Scientist: The target is a DUF6968 domain-containing protein from unclassified Hyphomicrobiales, possibly just one domain of it. Its site spans strands, nearby loops and a helix face.

Target sequence: MTQDTFDAICEWEFIERSGKTVTVRMGRPIFDPKTEGWGCESEIVGLAQGTKYRARGTDPFQAVIMAMERFRVIFEQEEGSYTSPPGGSSPYFVFPRYIPTVYGTDVHERITKLVEREIQKVEDEWTRRWEESQRKRNK

Starting minibinder: MLTKEEKKEVIKIAKLGYKNNNMLMAVKAAALLKANETGDEEKYKKYKKHLKELFEEEAKKILS

Predicted structure:
Amino acid sequence: MTQDTFDAICEWEFIERSGKTVTVRMGRPIFDPKTEGWGCESEIVGLAQGTKYRARGTDPFQAVIMAMERFRVIFEQEEGSYTSPPGGSSPYFVFPRYIPTVYGTDVHERITKLVEREIQKVEDEWTRRWEESQRKRNK
Amino acid sequence: MLTKEEKKEVIKIAKLGYKNNNMLMAVKAAALLKANETGDEEKYKKYKKHLKELFEEEAKKILS
């Protein structure tokens, strides 16, 4: 029999500017033979949209990814600005965007390479600026 | 097995799964369409059953 709560494997607190706190909780992925798939319990205590929901995937890792993707979507819909106090990390950075795999390997690889190219452009620009800054200091 | 209208409904269910963090439902819907296309009756019956269970669960979450 399922209890009112689930045993979380991860818990993390976020704080809004007002001082309001919310707690993100994620459970262990569990296999369901009825659907031959995996479920991962998720909730955000303190948010109305964060009610318990079982994210589902074709494997245990995908179920976990679906739970994290749900956290990202919920926080994006919230009006408040939340951060994790020790590091100041926003949910935007904690729960990254998932690139869907349902369209197959070729589509996923093409999208991934576009992302990699954009990252490389940023890294090249940062390297250029750093090198120019060093030359000015050495003169 | 599936009429043209039923295929459209299964495609909508696949999109619902993807958008609601239920990738399992999206994959099962795609697998059902594939089994229908290839005439694989054993897989068709299995995936239809799985998809029904997942959709009913998802619908309860939306309504509650």

Colleague: The binder's backbone pairs with the target's strand at R56, and its third helix lies against target T35 and Y53. All structures and binding effects here are computed, not measured.

Scientist: Binder L24, in the second helix, pairs with that backbone and rests on target G37, R56, G57 and T58. Does the L24R mutant lose affinity?

Colleague: Yes, the predicted loss is large, and no reliable pose emerges. A long, positive side chain probably fits poorly beside target R56.

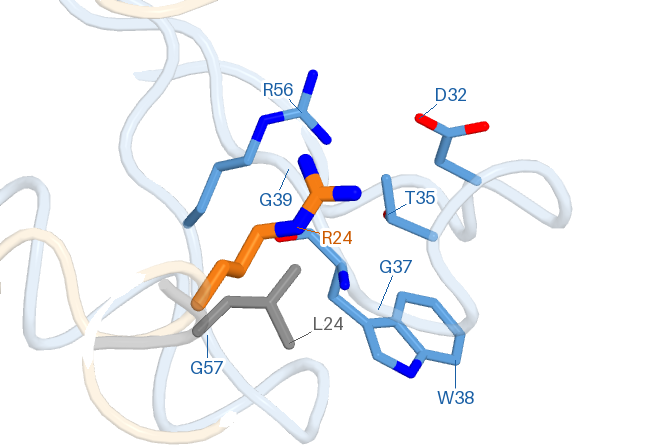
L24R overlaid on the earlier pose near target T35, G37, R56 and G57, with the old side chain gray, the new orange and the target blue. These views use one predicted model apiece and draw its polar contacts as dashes; the text follows the consensus of the predictions, so the two can differ.

Scientist: Binder H50, in the third helix, touches target T35 and E36. Would H50K be worth keeping?

Colleague: No, predicted binding declines sharply, leaving the pose uncertain. Perhaps flexible lysine cannot replace the ring's packing.

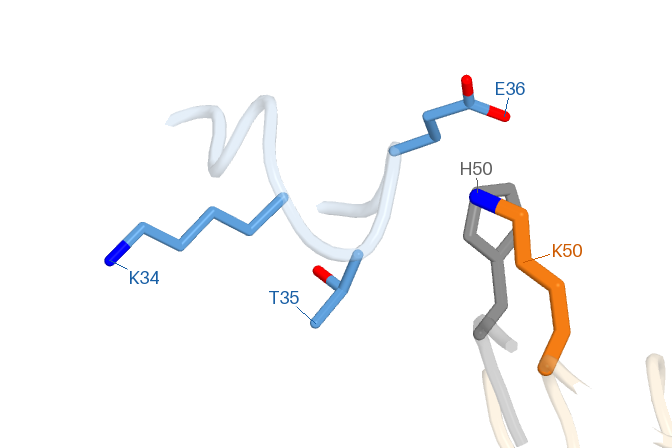
H50K with target K34, T35 and E36.

Scientist: Binder E53, on that helix, forms a salt bridge with target K34 and touches T35. Is E53A beneficial, detrimental or neutral?

Colleague: Neutral, as modelled, so the starting design stays. Alanine hardly reaches either residue, suggesting the bridge contributes little.

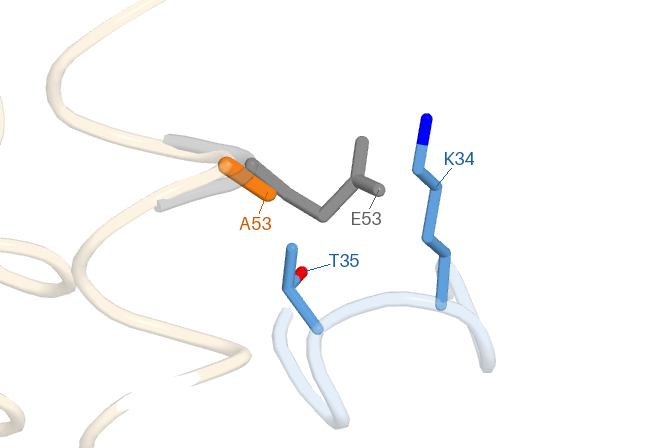
E53A with target K34 and T35.

Scientist: Binder Y18, in the first helix, has no consistent target contact. Does Y18R improve binding?

Colleague: No, predicted binding stays about the same, so it is not adopted. Arginine meets target P100 and hydrogen-bonds to Y103, but binder N21 loses target M66, possibly offsetting that.

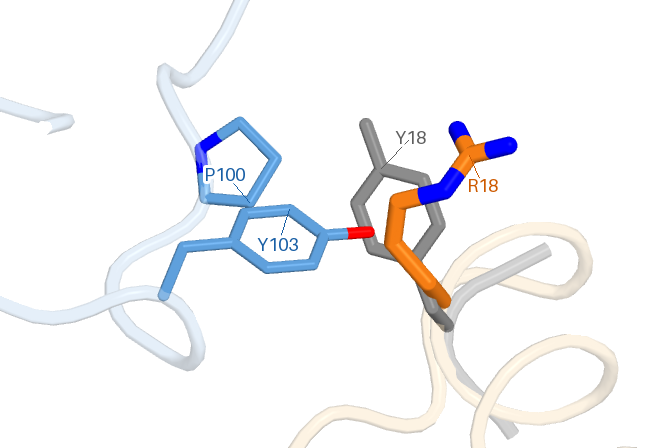
Y18R with target P100 and Y103.

Scientist: Binder N21, in a loop, pairs with the target's R56 backbone and touches M66, E69 and R70. Is N21F an improvement or a liability?

Colleague: It improves predicted binding and becomes the incumbent. Phenylalanine keeps those contacts and adds target Y53 and V73. The ring likely covers this partly hydrophobic patch better than a small amide does.

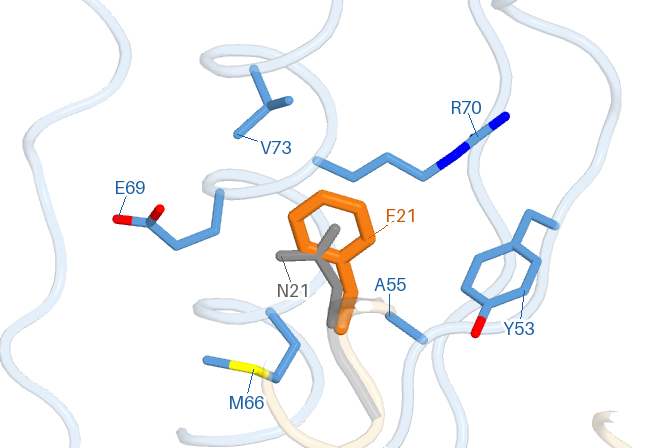
N21F with target Y53, M66, E69, R70 and V73.

Scientist: How does L24Y, replacing the leucine over target G37 and G57, affect recognition?

Colleague: Modelled recognition suffers badly. Tyrosine hydrogen-bonds to the target backbone at T35 and E36, but binder V27 loses target T58, and binder K28 loses its bond to T35. The bulky ring may displace its neighbours.

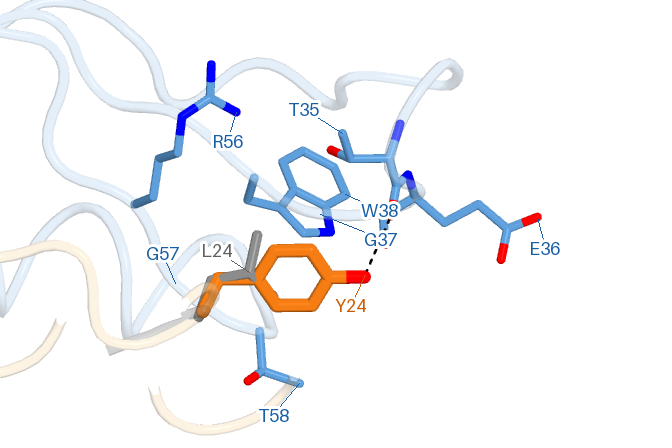
L24Y with target T35, E36, G37, R56 and T58.

Scientist: Binder L54, in the third helix, lies against target T35 and R56. Does L54A cost affinity?

Colleague: Yes, heavily, in the prediction. Alanine makes no lasting contact, binder L24 loses its backbone pairing, and binder H50 comes off target T35 and E36. Leucine seems to brace the surrounding interface.

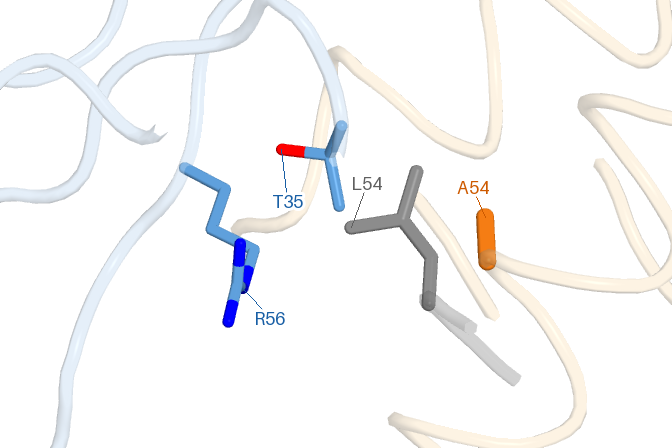
L54A with target T35 and R56.

Scientist: Back at binder L24, which touches target G37 and R56 through T58, would L24V be worth adopting?

Colleague: No, predicted binding declines. Valine loses target T58 and the backbone bond to R56. It is probably too short, and its branching suits helices less well.

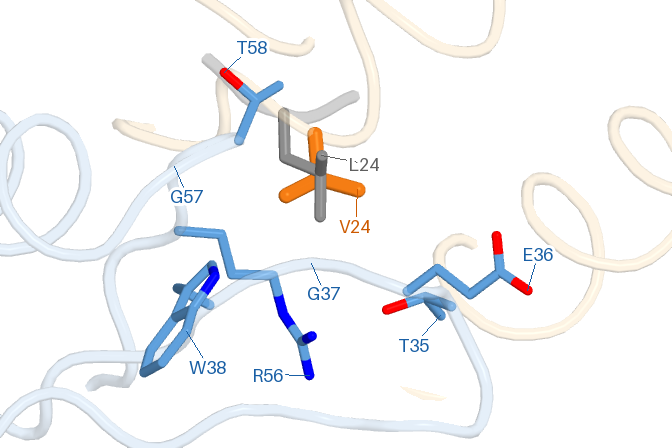
L24V with target G37, R56, G57 and T58.

Scientist: Which label fits L24E, replacing that same leucine against target R56: beneficial, detrimental or neutral?

Colleague: Beneficial, by prediction, and it joins F21 in the incumbent. Glutamate keeps the packing and backbone pairing, adds a salt bridge to target R56, and hydrogen-bonds to T35 and the G37 backbone. It apparently offers suitable size and complementary charge together.

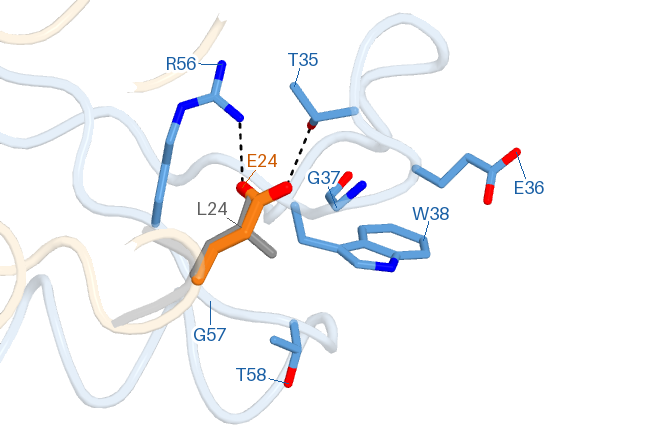
L24E with target T35, G37, R56, G57 and T58.

Scientist: Binder K61, late in the third helix, touches target Y53 and hydrogen-bonds to the R54 backbone. Does K61Q bind better?

Colleague: Yes, computed binding goes up, making this the incumbent. Glutamine keeps both contacts and also packs against target R54, while binder E58 settles against target Y53. Removing a positive charge beside an arginine plausibly helps.

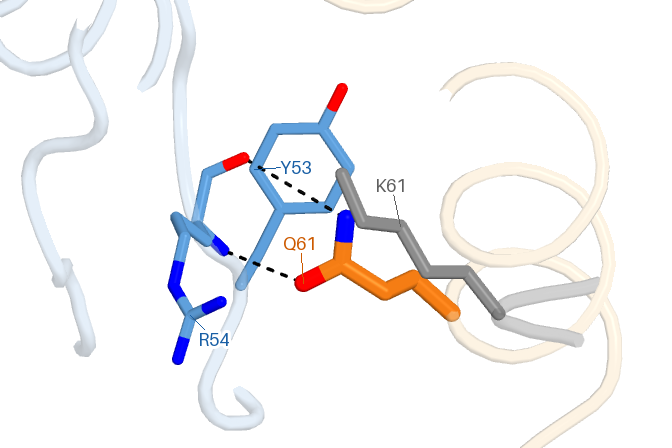
K61Q with target Y53 and R54.

Scientist: Binder E24 now engages target T35, G37 and R56. Does E24Y help, or is it a liability?

Colleague: It's a predicted liability. Tyrosine bonds to the target's T35 and E36 backbone but gives up the salt bridge, and binder V27 again loses target T58. Bulk seems a poor trade for charge.

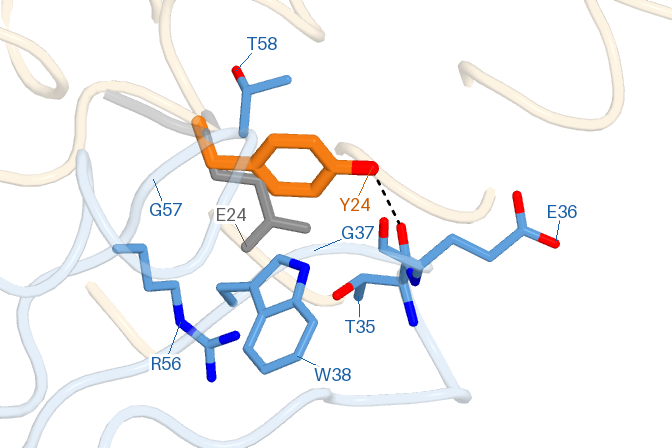
E24Y with target T35, E36, G37, R56 and T58.

Scientist: Binder N22, in the loop, leans on target R56. What does N22D do to recognition?

Colleague: Recognition is expected to suffer. Aspartate still touches R56 but forms no salt bridge, while binder E24 loses its backbone pairing and binder M23 loses target V102. The loop may shift, though the contacts don't show why.

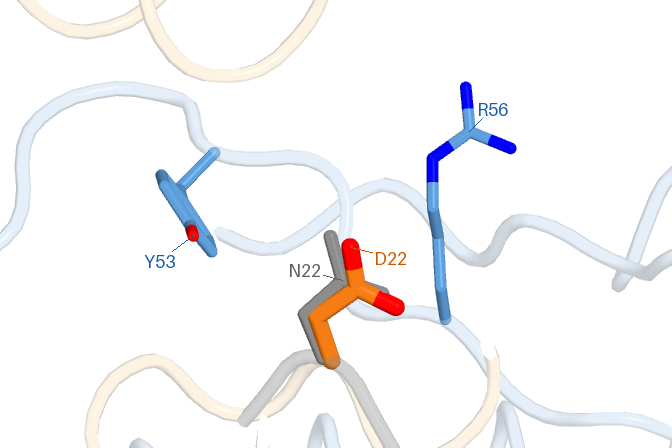
N22D with target Y53 and R56.

Scientist: Does L54M, replacing the binder leucine on target T35 and R56, lose affinity?

Colleague: Yes, predicted affinity falls. Methionine keeps R56 but misses T35, and binder E24's backbone pairing goes. As with alanine, the likely problem is losing leucine's fit against both residues.

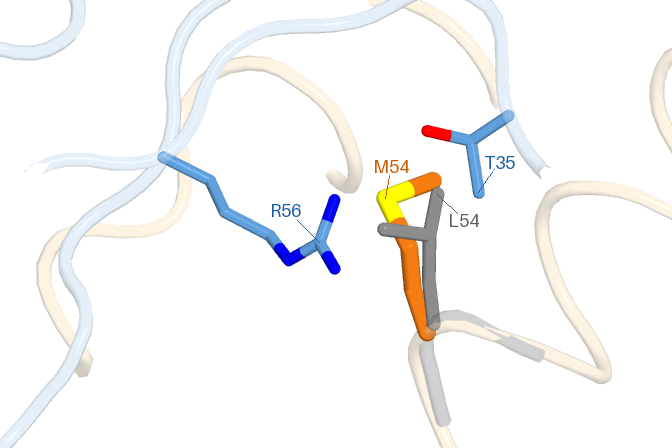
L54M with target T35 and R56.

Scientist: In the incumbent, binder E53 only grazes target K34 and T35. Would E53Y be worth keeping?

Colleague: Not especially; modelled binding barely changes, so the incumbent stands. Tyrosine packs on both, but binder H50 loses target E36, and binder E57 loses its bridge to target R54. With alanine also neutral, this position looks peripheral.

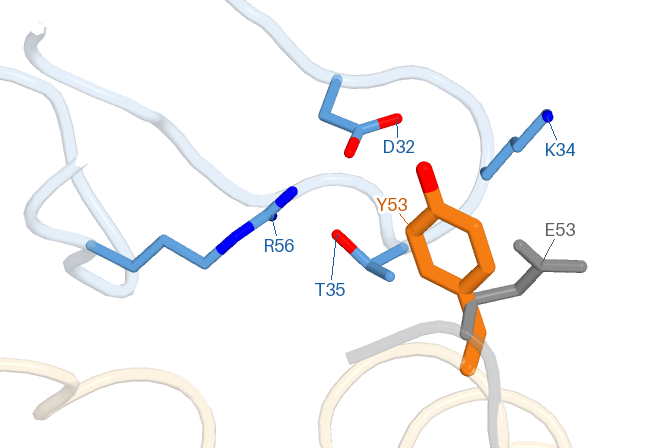
E53Y with target K34 and T35.

Scientist: E24R replaces the binder glutamate that bridges to target R56. Beneficial, detrimental or neutral?

Colleague: Strongly detrimental, as computed. Arginine reaches the target's T35 and E36 backbone, but the bridge and backbone pairing with R56 vanish, as do bonds from binder K28 and H50 to T35. Like-charge repulsion and crowding are the likely causes.

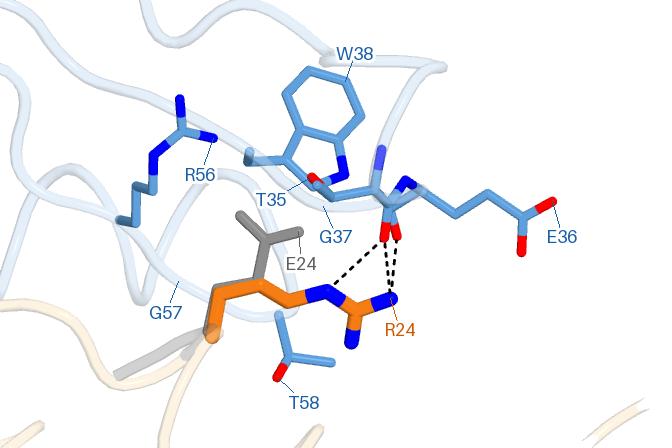
E24R with target T35, E36, G37 and R56.

Scientist: Binder E58, in the third helix, packs against and hydrogen-bonds to target Y53. Does E58P bind better?

Colleague: No, it is predicted to bind far worse. Proline loses that contact and, lacking a backbone amide hydrogen, may also disrupt the helix.

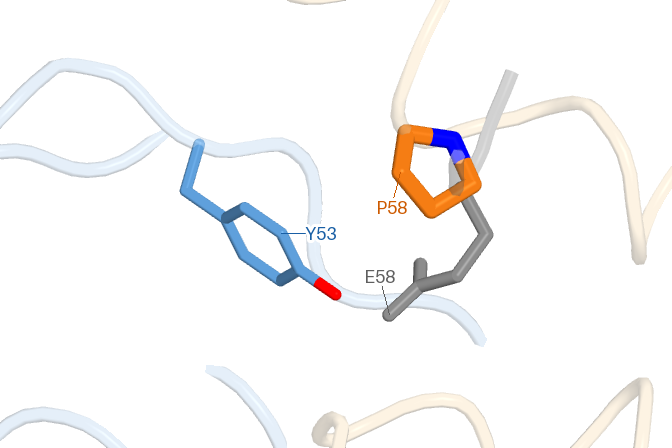
E58P with target Y53.

Scientist: Which design is best overall?

Colleague: The one carrying N21F, L24E and K61Q. Its predicted binding is far better than the start's, and its interface is modelled with confidence.

Final sequence: MLTKEEKKEVIKIAKLGYKNFNMEMAVKAAALLKANETGDEEKYKKYKKHLKELFEEEAKQILS

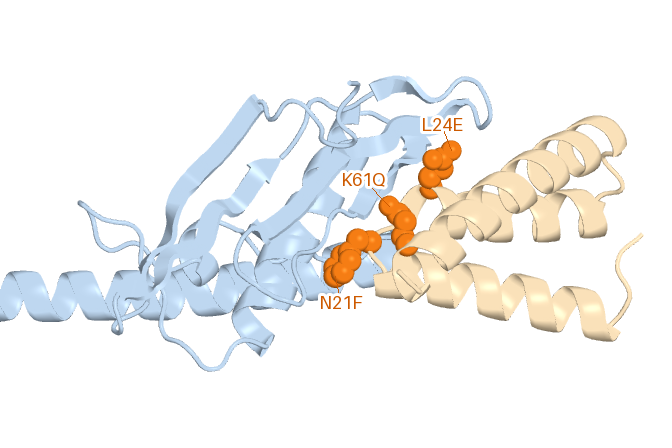
The final complex, with the target pale blue, the binder pale orange and the substituted side chains as orange spheres.

Scientist: So what does this target want from a binder?

Colleague: The predictions favor backbone pairing with target R56 through binder positions 21, 23 and 24, supported by well-fitted side chains. They favor phenylalanine at binder 21 against the target's M66 and V73 patch, glutamate at binder 24 beside target R56, and neutral glutamine at binder 61 beside target R54. They also favor retaining binder N22 in the loop, H50 and L54 against target T35, and E58 against target Y53. Binder positions 18 and 53 tolerate the substitutions tried.

On the binder, they disfavor arginine, tyrosine or valine at 24, aspartate at 22, lysine at 50, alanine or methionine at 54, and proline at 58. Extra hydrogen bonds or a seemingly complementary charge do not pay off in these models when neighbouring contacts are lost.